Engineer: The target is a putative kinase from Actinomycetospora: MAEVVLVIGLQACGKTTFFRVHLGSTHVLVSKDAMPRSARHREARLIRELAAALAAGHDVCVDNTQPSAAERAGVIAAARAAGAQVVGHWWHPDLPLSLERNARRAEPVPLVGLYAASARWEEPRLDEGFDELVEHP

The starting design is a 70-residue minibinder: PSEEHKKLAEELEKIYQAMMSIALAMQELALKFRRAGRLKNAKKIEKIRNKFLKFQDEFQRFKQEFEAMQ

Predicted starting complex, target first:
Amino acid sequence: MAEVVLVIGLQACGKTTFFRVHLGSTHVLVSKDAMPRSARHREARLIRELAAALAAGHDVCVDNTQPSAAERAGVIAAARAAGAQVVGHWWHPDLPLSLERNARRAEPVPLVGLYAASARWEEPRLDEGFDELVEHP
Amino acid sequence: PSEEHKKLAEELEKIYQAMMSIALAMQELALKFRRAGRLKNAKKIEKIRNKFLKFQDEFQRFKQEFEAMQ
């Protein structure tokens, strides 16, 4: 049974480092944020990529900036439709910390996006369709 | 990098931190308006904050360019 891991947190919270260290050798990364900005239908492309990776027998990590339940719903539904186990790894939002870390990145993300993600934050819940939720410090 | 360069970079950092504090304060105020049911006021402060954040992004690019010169 395949596994789909959603990493959920503000930009610069540590989720990309977590993927690289713990999942990078075992999970294929799928992310809307990695797609070209000019790409159309990015959500549909992401869902197609997820489904294809699962059909190929891969475990998948989804790394989007999806702070709200509504934003997570499509990925969860697609993963469950493929019969995968859905695991959420999440970090408590700490906007001041994310802002400080973002300022130190070689390529900081625009601040409007970081503040908007913070404003949309909804703590993950099992009833969204997760089989497991793992809280990070 | 020269001692003068380091001191100027420290001044840029101080200004950036002050901008961050102002932006966080505006977000806090917007949240207070929303909790009080004052949606129009909250949206107005959020618009002002977003314009300020664009200035902050521009300042950060200048700061990074200055720091990279040395």

Where do they meet?

Analyst: The binder's two helices cover a largely nonpolar helical patch of the target, including Leu95, Leu99, Ala103, Leu111, Val112 and Tyr115, and the loop from Arg105 to Pro110. All structures and binding effects here are computed predictions, not measurements.

Engineer: With that design as the parent, what does Lys54Arg do?

Analyst: Predicted binding is stronger, so the edit is kept. Neither side chain at this helix 2 position holds a contact with the target. Binder Met20 gains packing against target Glu100, but the contacts offer no clear explanation.

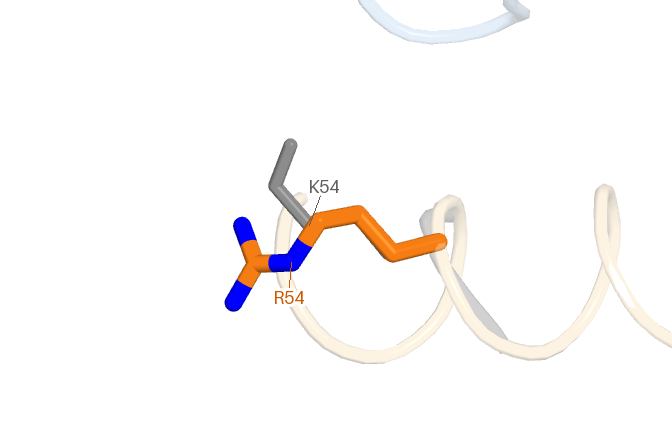
Lys54Arg, with the old side chain gray and the new one orange; target residues, blue in other close-ups, are too distant to appear. These views use one predicted model apiece and draw its polar contacts as dashes; the discussion ignores those that don't recur across predictions.

Engineer: What about Leu53Met, next door?

Analyst: Predicted binding is much weaker. Leucine sits against target Leu111, Val112 and Tyr115, whereas the methionine design cannot be placed reliably. Both are hydrophobic, so leucine's branched shape probably matters.

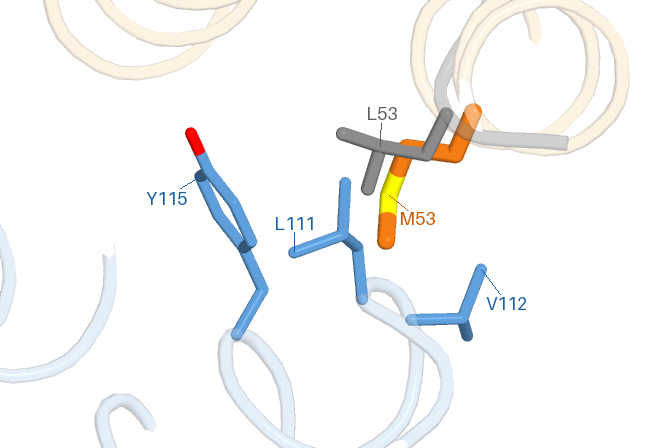
Leu53Met overlaid on the parent's pose, with target Leu111, Val112 and Tyr115.

Engineer: And Gln60Met, further along helix 2?

Analyst: This gives much weaker predicted binding, with no dependable pose. Glutamine hydrogen-bonds to the backbone of target Ala103 and rests against Pro108. Methionine lacks the amide for that bond, a plausible reason for the loss.

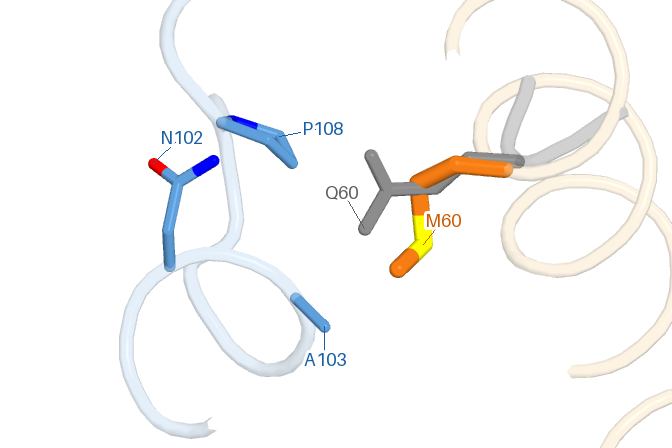
Gln60Met overlaid on the parent's pose, with target Asn102, Ala103 and Pro108.

Engineer: How does Ala23Gly + Asn50Asp fare, one edit in each helix?

Analyst: Predicted binding is stronger, and this design becomes the parent. Position 23 still only grazes target Tyr115, and position 50 still lies against Val112. Binder Leu24, however, regains packing with target Leu95 and Pro96, and its backbone forms a hydrogen bond to Tyr115. Helix 1 may settle closer, though this design alone cannot say which edit is responsible.

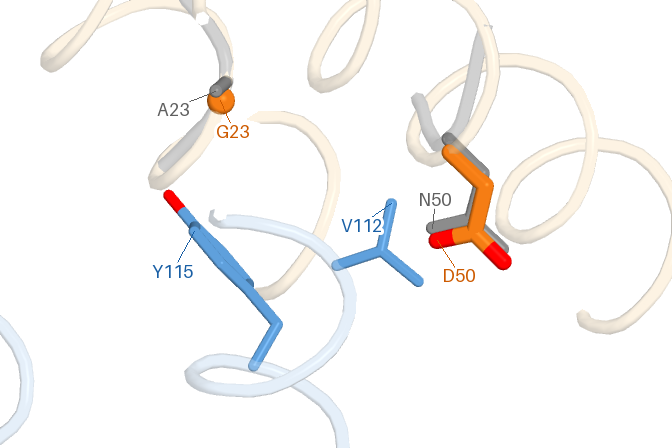
Ala23Gly + Asn50Asp, with target Val112 and Tyr115.

Engineer: What happens with Leu24Lys in helix 1?

Analyst: Binding is predicted to be much weaker. Lysine keeps the contact with target Leu99, but those with Leu95, Pro96 and Tyr115 disappear. A charged tip probably suits this nonpolar surface poorly, and a new hydrogen bond from binder Gln64 to the target's Ala106 backbone does not compensate.

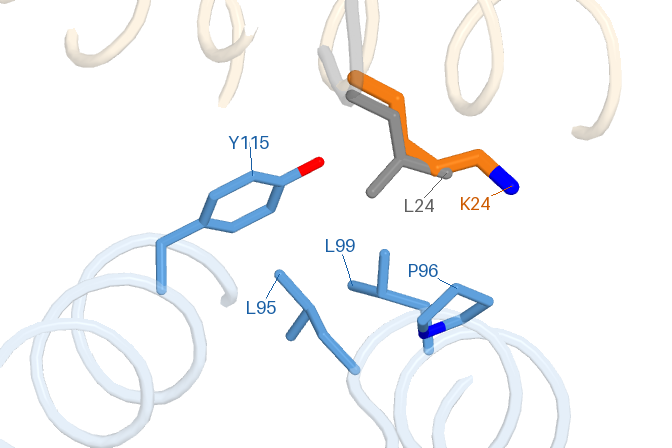
Leu24Lys, with target Leu95, Pro96, Leu99 and Tyr115.

Engineer: And Leu53Arg + Gln56Met?

Analyst: Predicted binding is far weaker, and the binder's placement is uncertain. In the parent, both helix 2 residues touch target Leu111, and Leu53 also meets Val112 and Tyr115. Burying arginine's charge there could be costly, but the two effects cannot be separated.

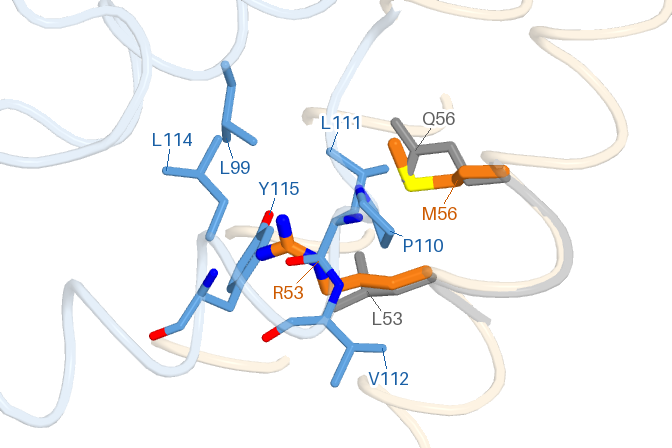
Leu53Arg + Gln56Met overlaid on the parent's pose, with target residues including Leu111, Val112 and Tyr115.

Engineer: What does Asp57Met do on that helix?

Analyst: It makes predicted binding much weaker, leaving no trustworthy pose. Aspartate fits against target Pro110 and Leu111 and hydrogen-bonds to the Leu111 backbone. A carboxylate suits the exposed backbone NH groups at the start of a helix, a role methionine presumably cannot fill.

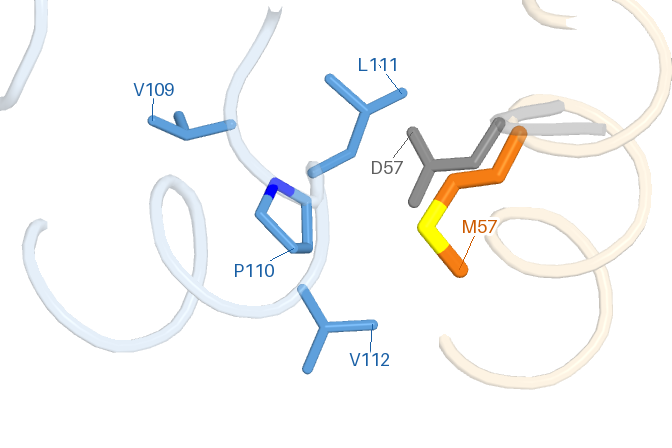
Asp57Met, with target Val109, Pro110, Leu111 and Val112.

Engineer: How about Ala30Phe in helix 1?

Analyst: Predicted binding is stronger, and the edit joins the parent. Alanine has no lasting contact, while phenylalanine reaches target Ala119. Binder Leu31 now meets Ala119 too, and binder Gln27 gains packing with Leu95 and a hydrogen bond to the Tyr115 backbone. The large ring seems to extend the nonpolar interface.

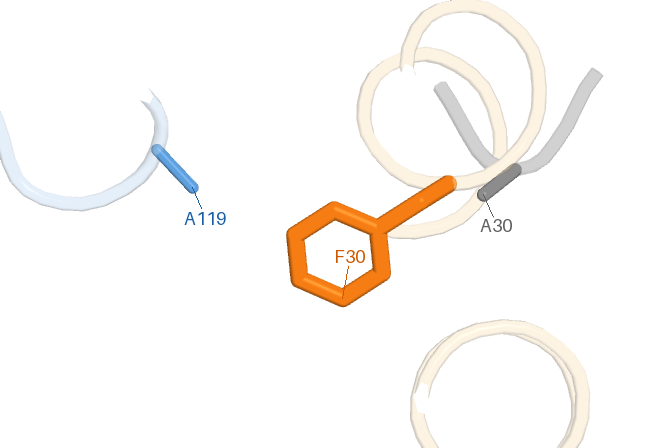
Ala30Phe, with target Ala119.

Engineer: What comes of Glu28Asp + Asp50Asn?

Analyst: Predicted binding is about the same, so the parent stays. Position 28 in helix 1 engages the target with neither acid, and position 50 touches target Val112 with either of its similarly shaped side chains.

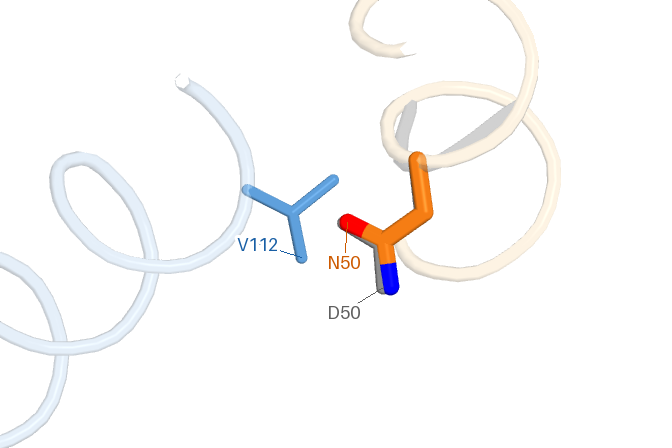
Asp50Asn, with target Val112.

Engineer: And Tyr16Ile, earlier in helix 1?

Analyst: There is little change in predicted binding, and the edit is not kept. Tyrosine leans on target Ala103, while isoleucine has no steady partner, suggesting that this packing contributes little.

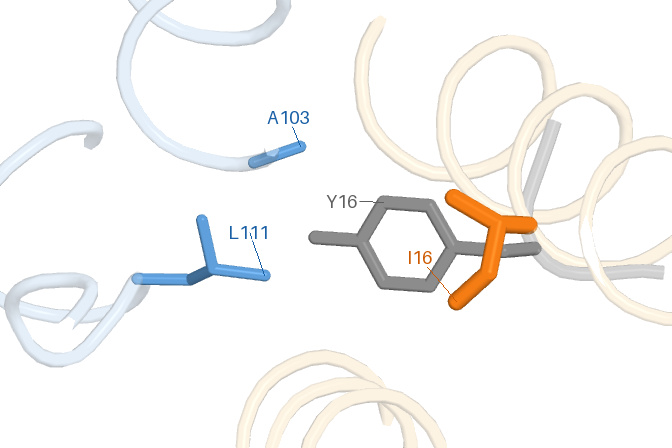
Tyr16Ile, with target Ala103 and Leu111.

Engineer: How does Arg34Asp + Leu53Val compare?

Analyst: Its predicted binding is much weaker. Arg34 in helix 1 donates a hydrogen bond to the backbone of target Ala119, which aspartate loses. Valine still touches target Leu111, Val112 and Tyr115, though it may fill the space less well. Binder Glu13 also ends up near the like charge of target Glu100. Neither edit can take the blame alone.

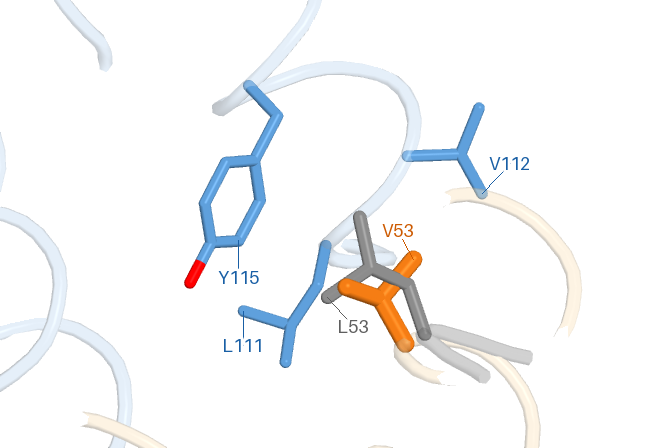
Leu53Val, with target Leu111, Val112 and Tyr115.

Engineer: What about Asp50Thr?

Analyst: Binding is expected to be much weaker. Aspartate rests on target Val112, but the threonine design has no reliable arrangement to inspect. Threonine branches close to the backbone and may not reproduce aspartate's fit.

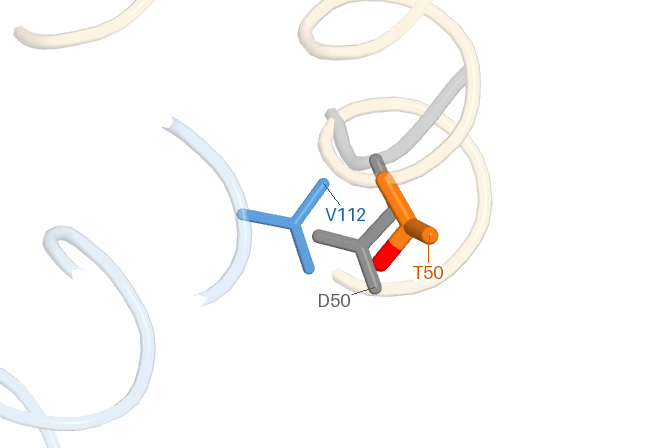
Asp50Thr overlaid on the parent's pose, with target Val112.

Engineer: And Gln64Glu, toward the end of helix 2?

Analyst: Predicted binding is weaker. Glutamine hydrogen-bonds to the backbone of target Arg105 and lies against Pro108, while glutamate only brushes those residues and Ala103. The likely cause is that a carboxylate cannot donate a hydrogen bond to a backbone carbonyl.

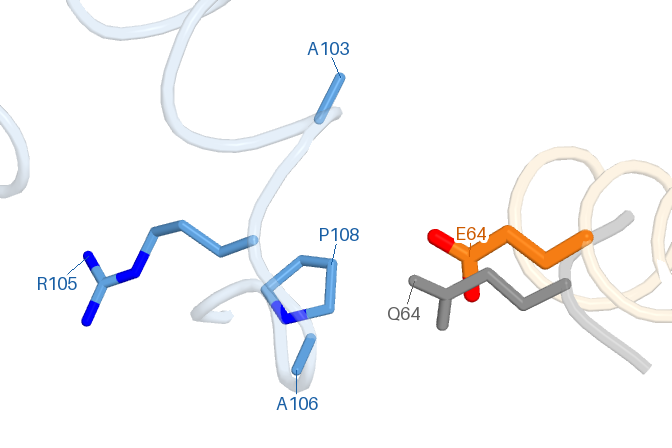
Gln64Glu, with target Ala103, Arg105, Ala106 and Pro108.

Engineer: What does Asp50Ser give?

Analyst: Much weaker predicted binding, with no pose firm enough to show what becomes of the contact with target Val112. Serine is unbranched, so branching alone cannot explain this position. Both hydroxyl residues may lack the reach or polar geometry that aspartate and asparagine share.

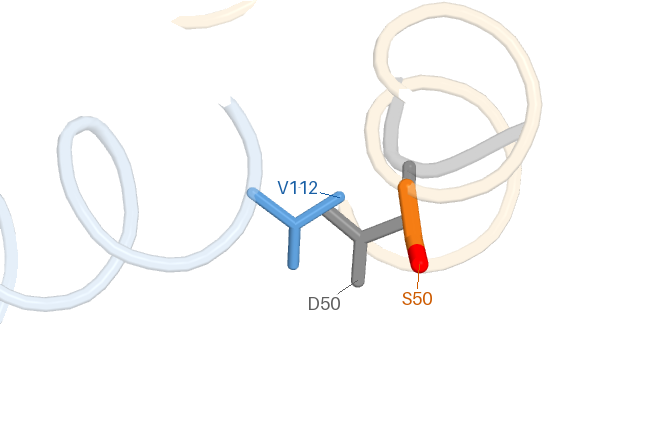
Asp50Ser overlaid on the parent's pose, with target Val112.

Engineer: How does Asp57Met behave now that the parent carries Phe30?

Analyst: Again, predicted binding is much weaker. This time methionine is seen touching target Leu111, but without the backbone hydrogen bond or the Pro110 contact. Nonpolar contact alone appears insufficient here.

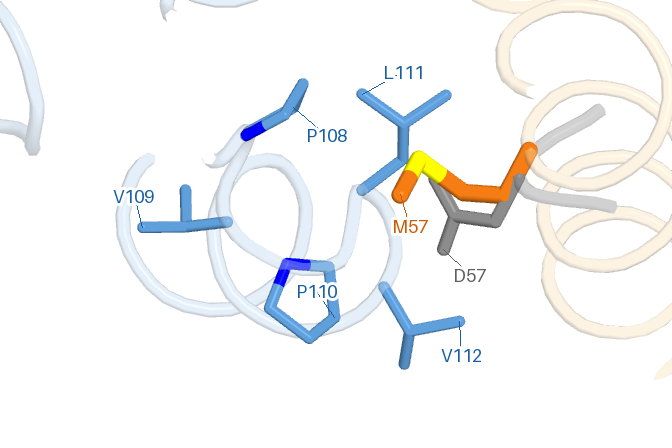
Asp57Met, with target Pro108 through Val112.

Engineer: And Asp57Asn?

Analyst: Predicted binding is weaker, though the drop is smaller than with methionine. Asparagine keeps the packing and hydrogen bond with target Leu111 but loses Pro110, and binder Gln60 loses its bond to target Ala103. Aspartate's charge may anchor this stretch more firmly than a neutral amide.

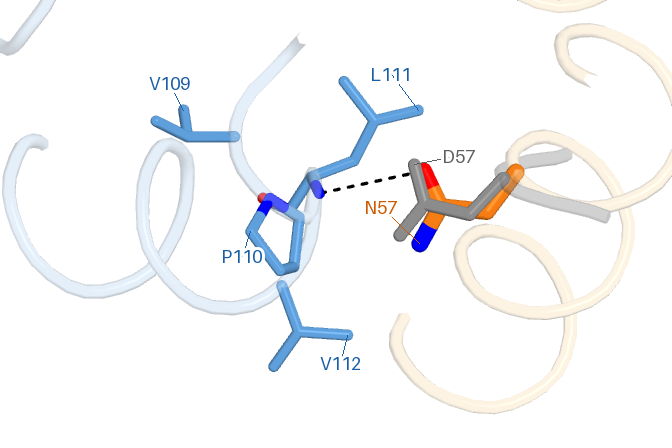
Asp57Asn, with target Val109, Pro110, Leu111 and Val112.

Engineer: What does Ala18Glu do?

Analyst: Predicted binding is essentially unchanged, and the parent stays. Neither residue at this helix 1 position engages the target, so the added charge probably faces solvent.

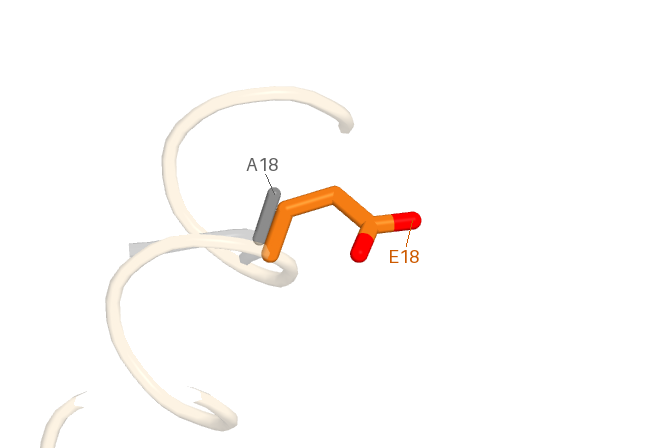
Ala18Glu, with no target residue near enough to draw.

Engineer: And Asp50Asn by itself?

Analyst: Predicted binding is about the same, so Asp50 remains. Both residues sit against target Val112, and the charge seems dispensable. This hints that Gly23 drove the gain from Ala23Gly + Asn50Asp, although the parent has since acquired Phe30.

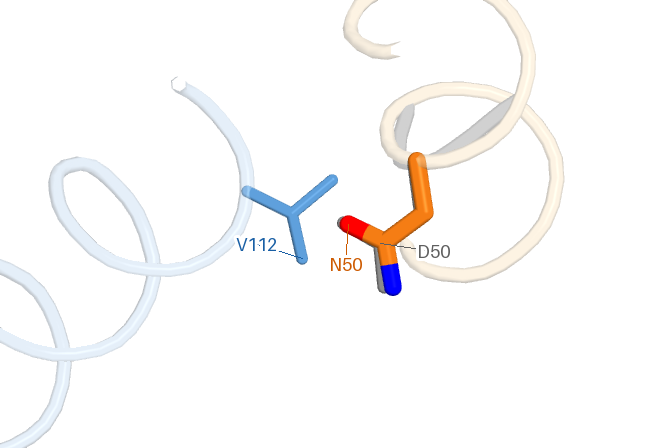
Asp50Asn alone, with target Val112.

Engineer: Which design ranks highest overall?

Analyst: The one carrying Ala23Gly + Ala30Phe + Asn50Asp + Lys54Arg. Its predicted binding is much stronger than the starting design's, and its interface is modelled with confidence.

Its sequence is: PSEEHKKLAEELEKIYQAMMSIGLAMQELFLKFRRAGRLKNAKKIEKIRDKFLRFQDEFQRFKQEFEAMQ

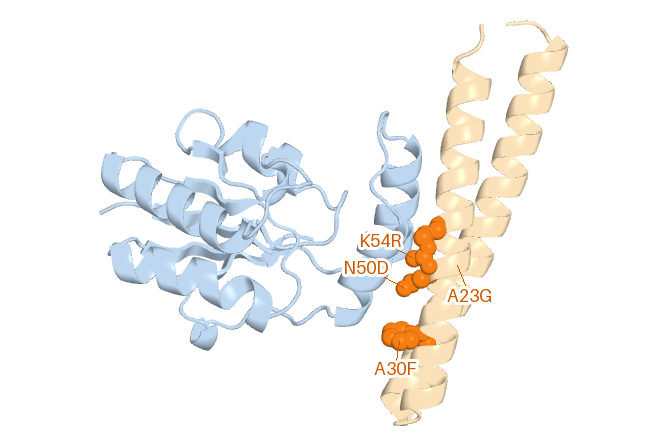
The final complex, with the target pale blue, the binder pale orange and side chains that differ from the start as orange spheres.

Engineer: So what does this target want from a binder?

Analyst: The predictions favor a nonpolar center, with binder Leu24 on target Leu95, Pro96 and Leu99, and binder Leu53 on target Leu111, Val112 and Tyr115. Phenylalanine at binder position 30 extends it to target Ala119.

Around that center, they favor polar side chains that bond to the target's backbone: Asp57 to Leu111, Gln60 to Ala103 and Gln64 to Arg105. Binder Gln27 and Arg34 make similar bonds, though neither is tested alone. Position 50 takes aspartate or asparagine, and Gly23 and Arg54 accompany gains for less certain reasons.

They disfavor lysine at binder position 24, methionine at 53, 57 or 60, serine or threonine at 50 and, less sharply, asparagine at 57 or glutamate at 64.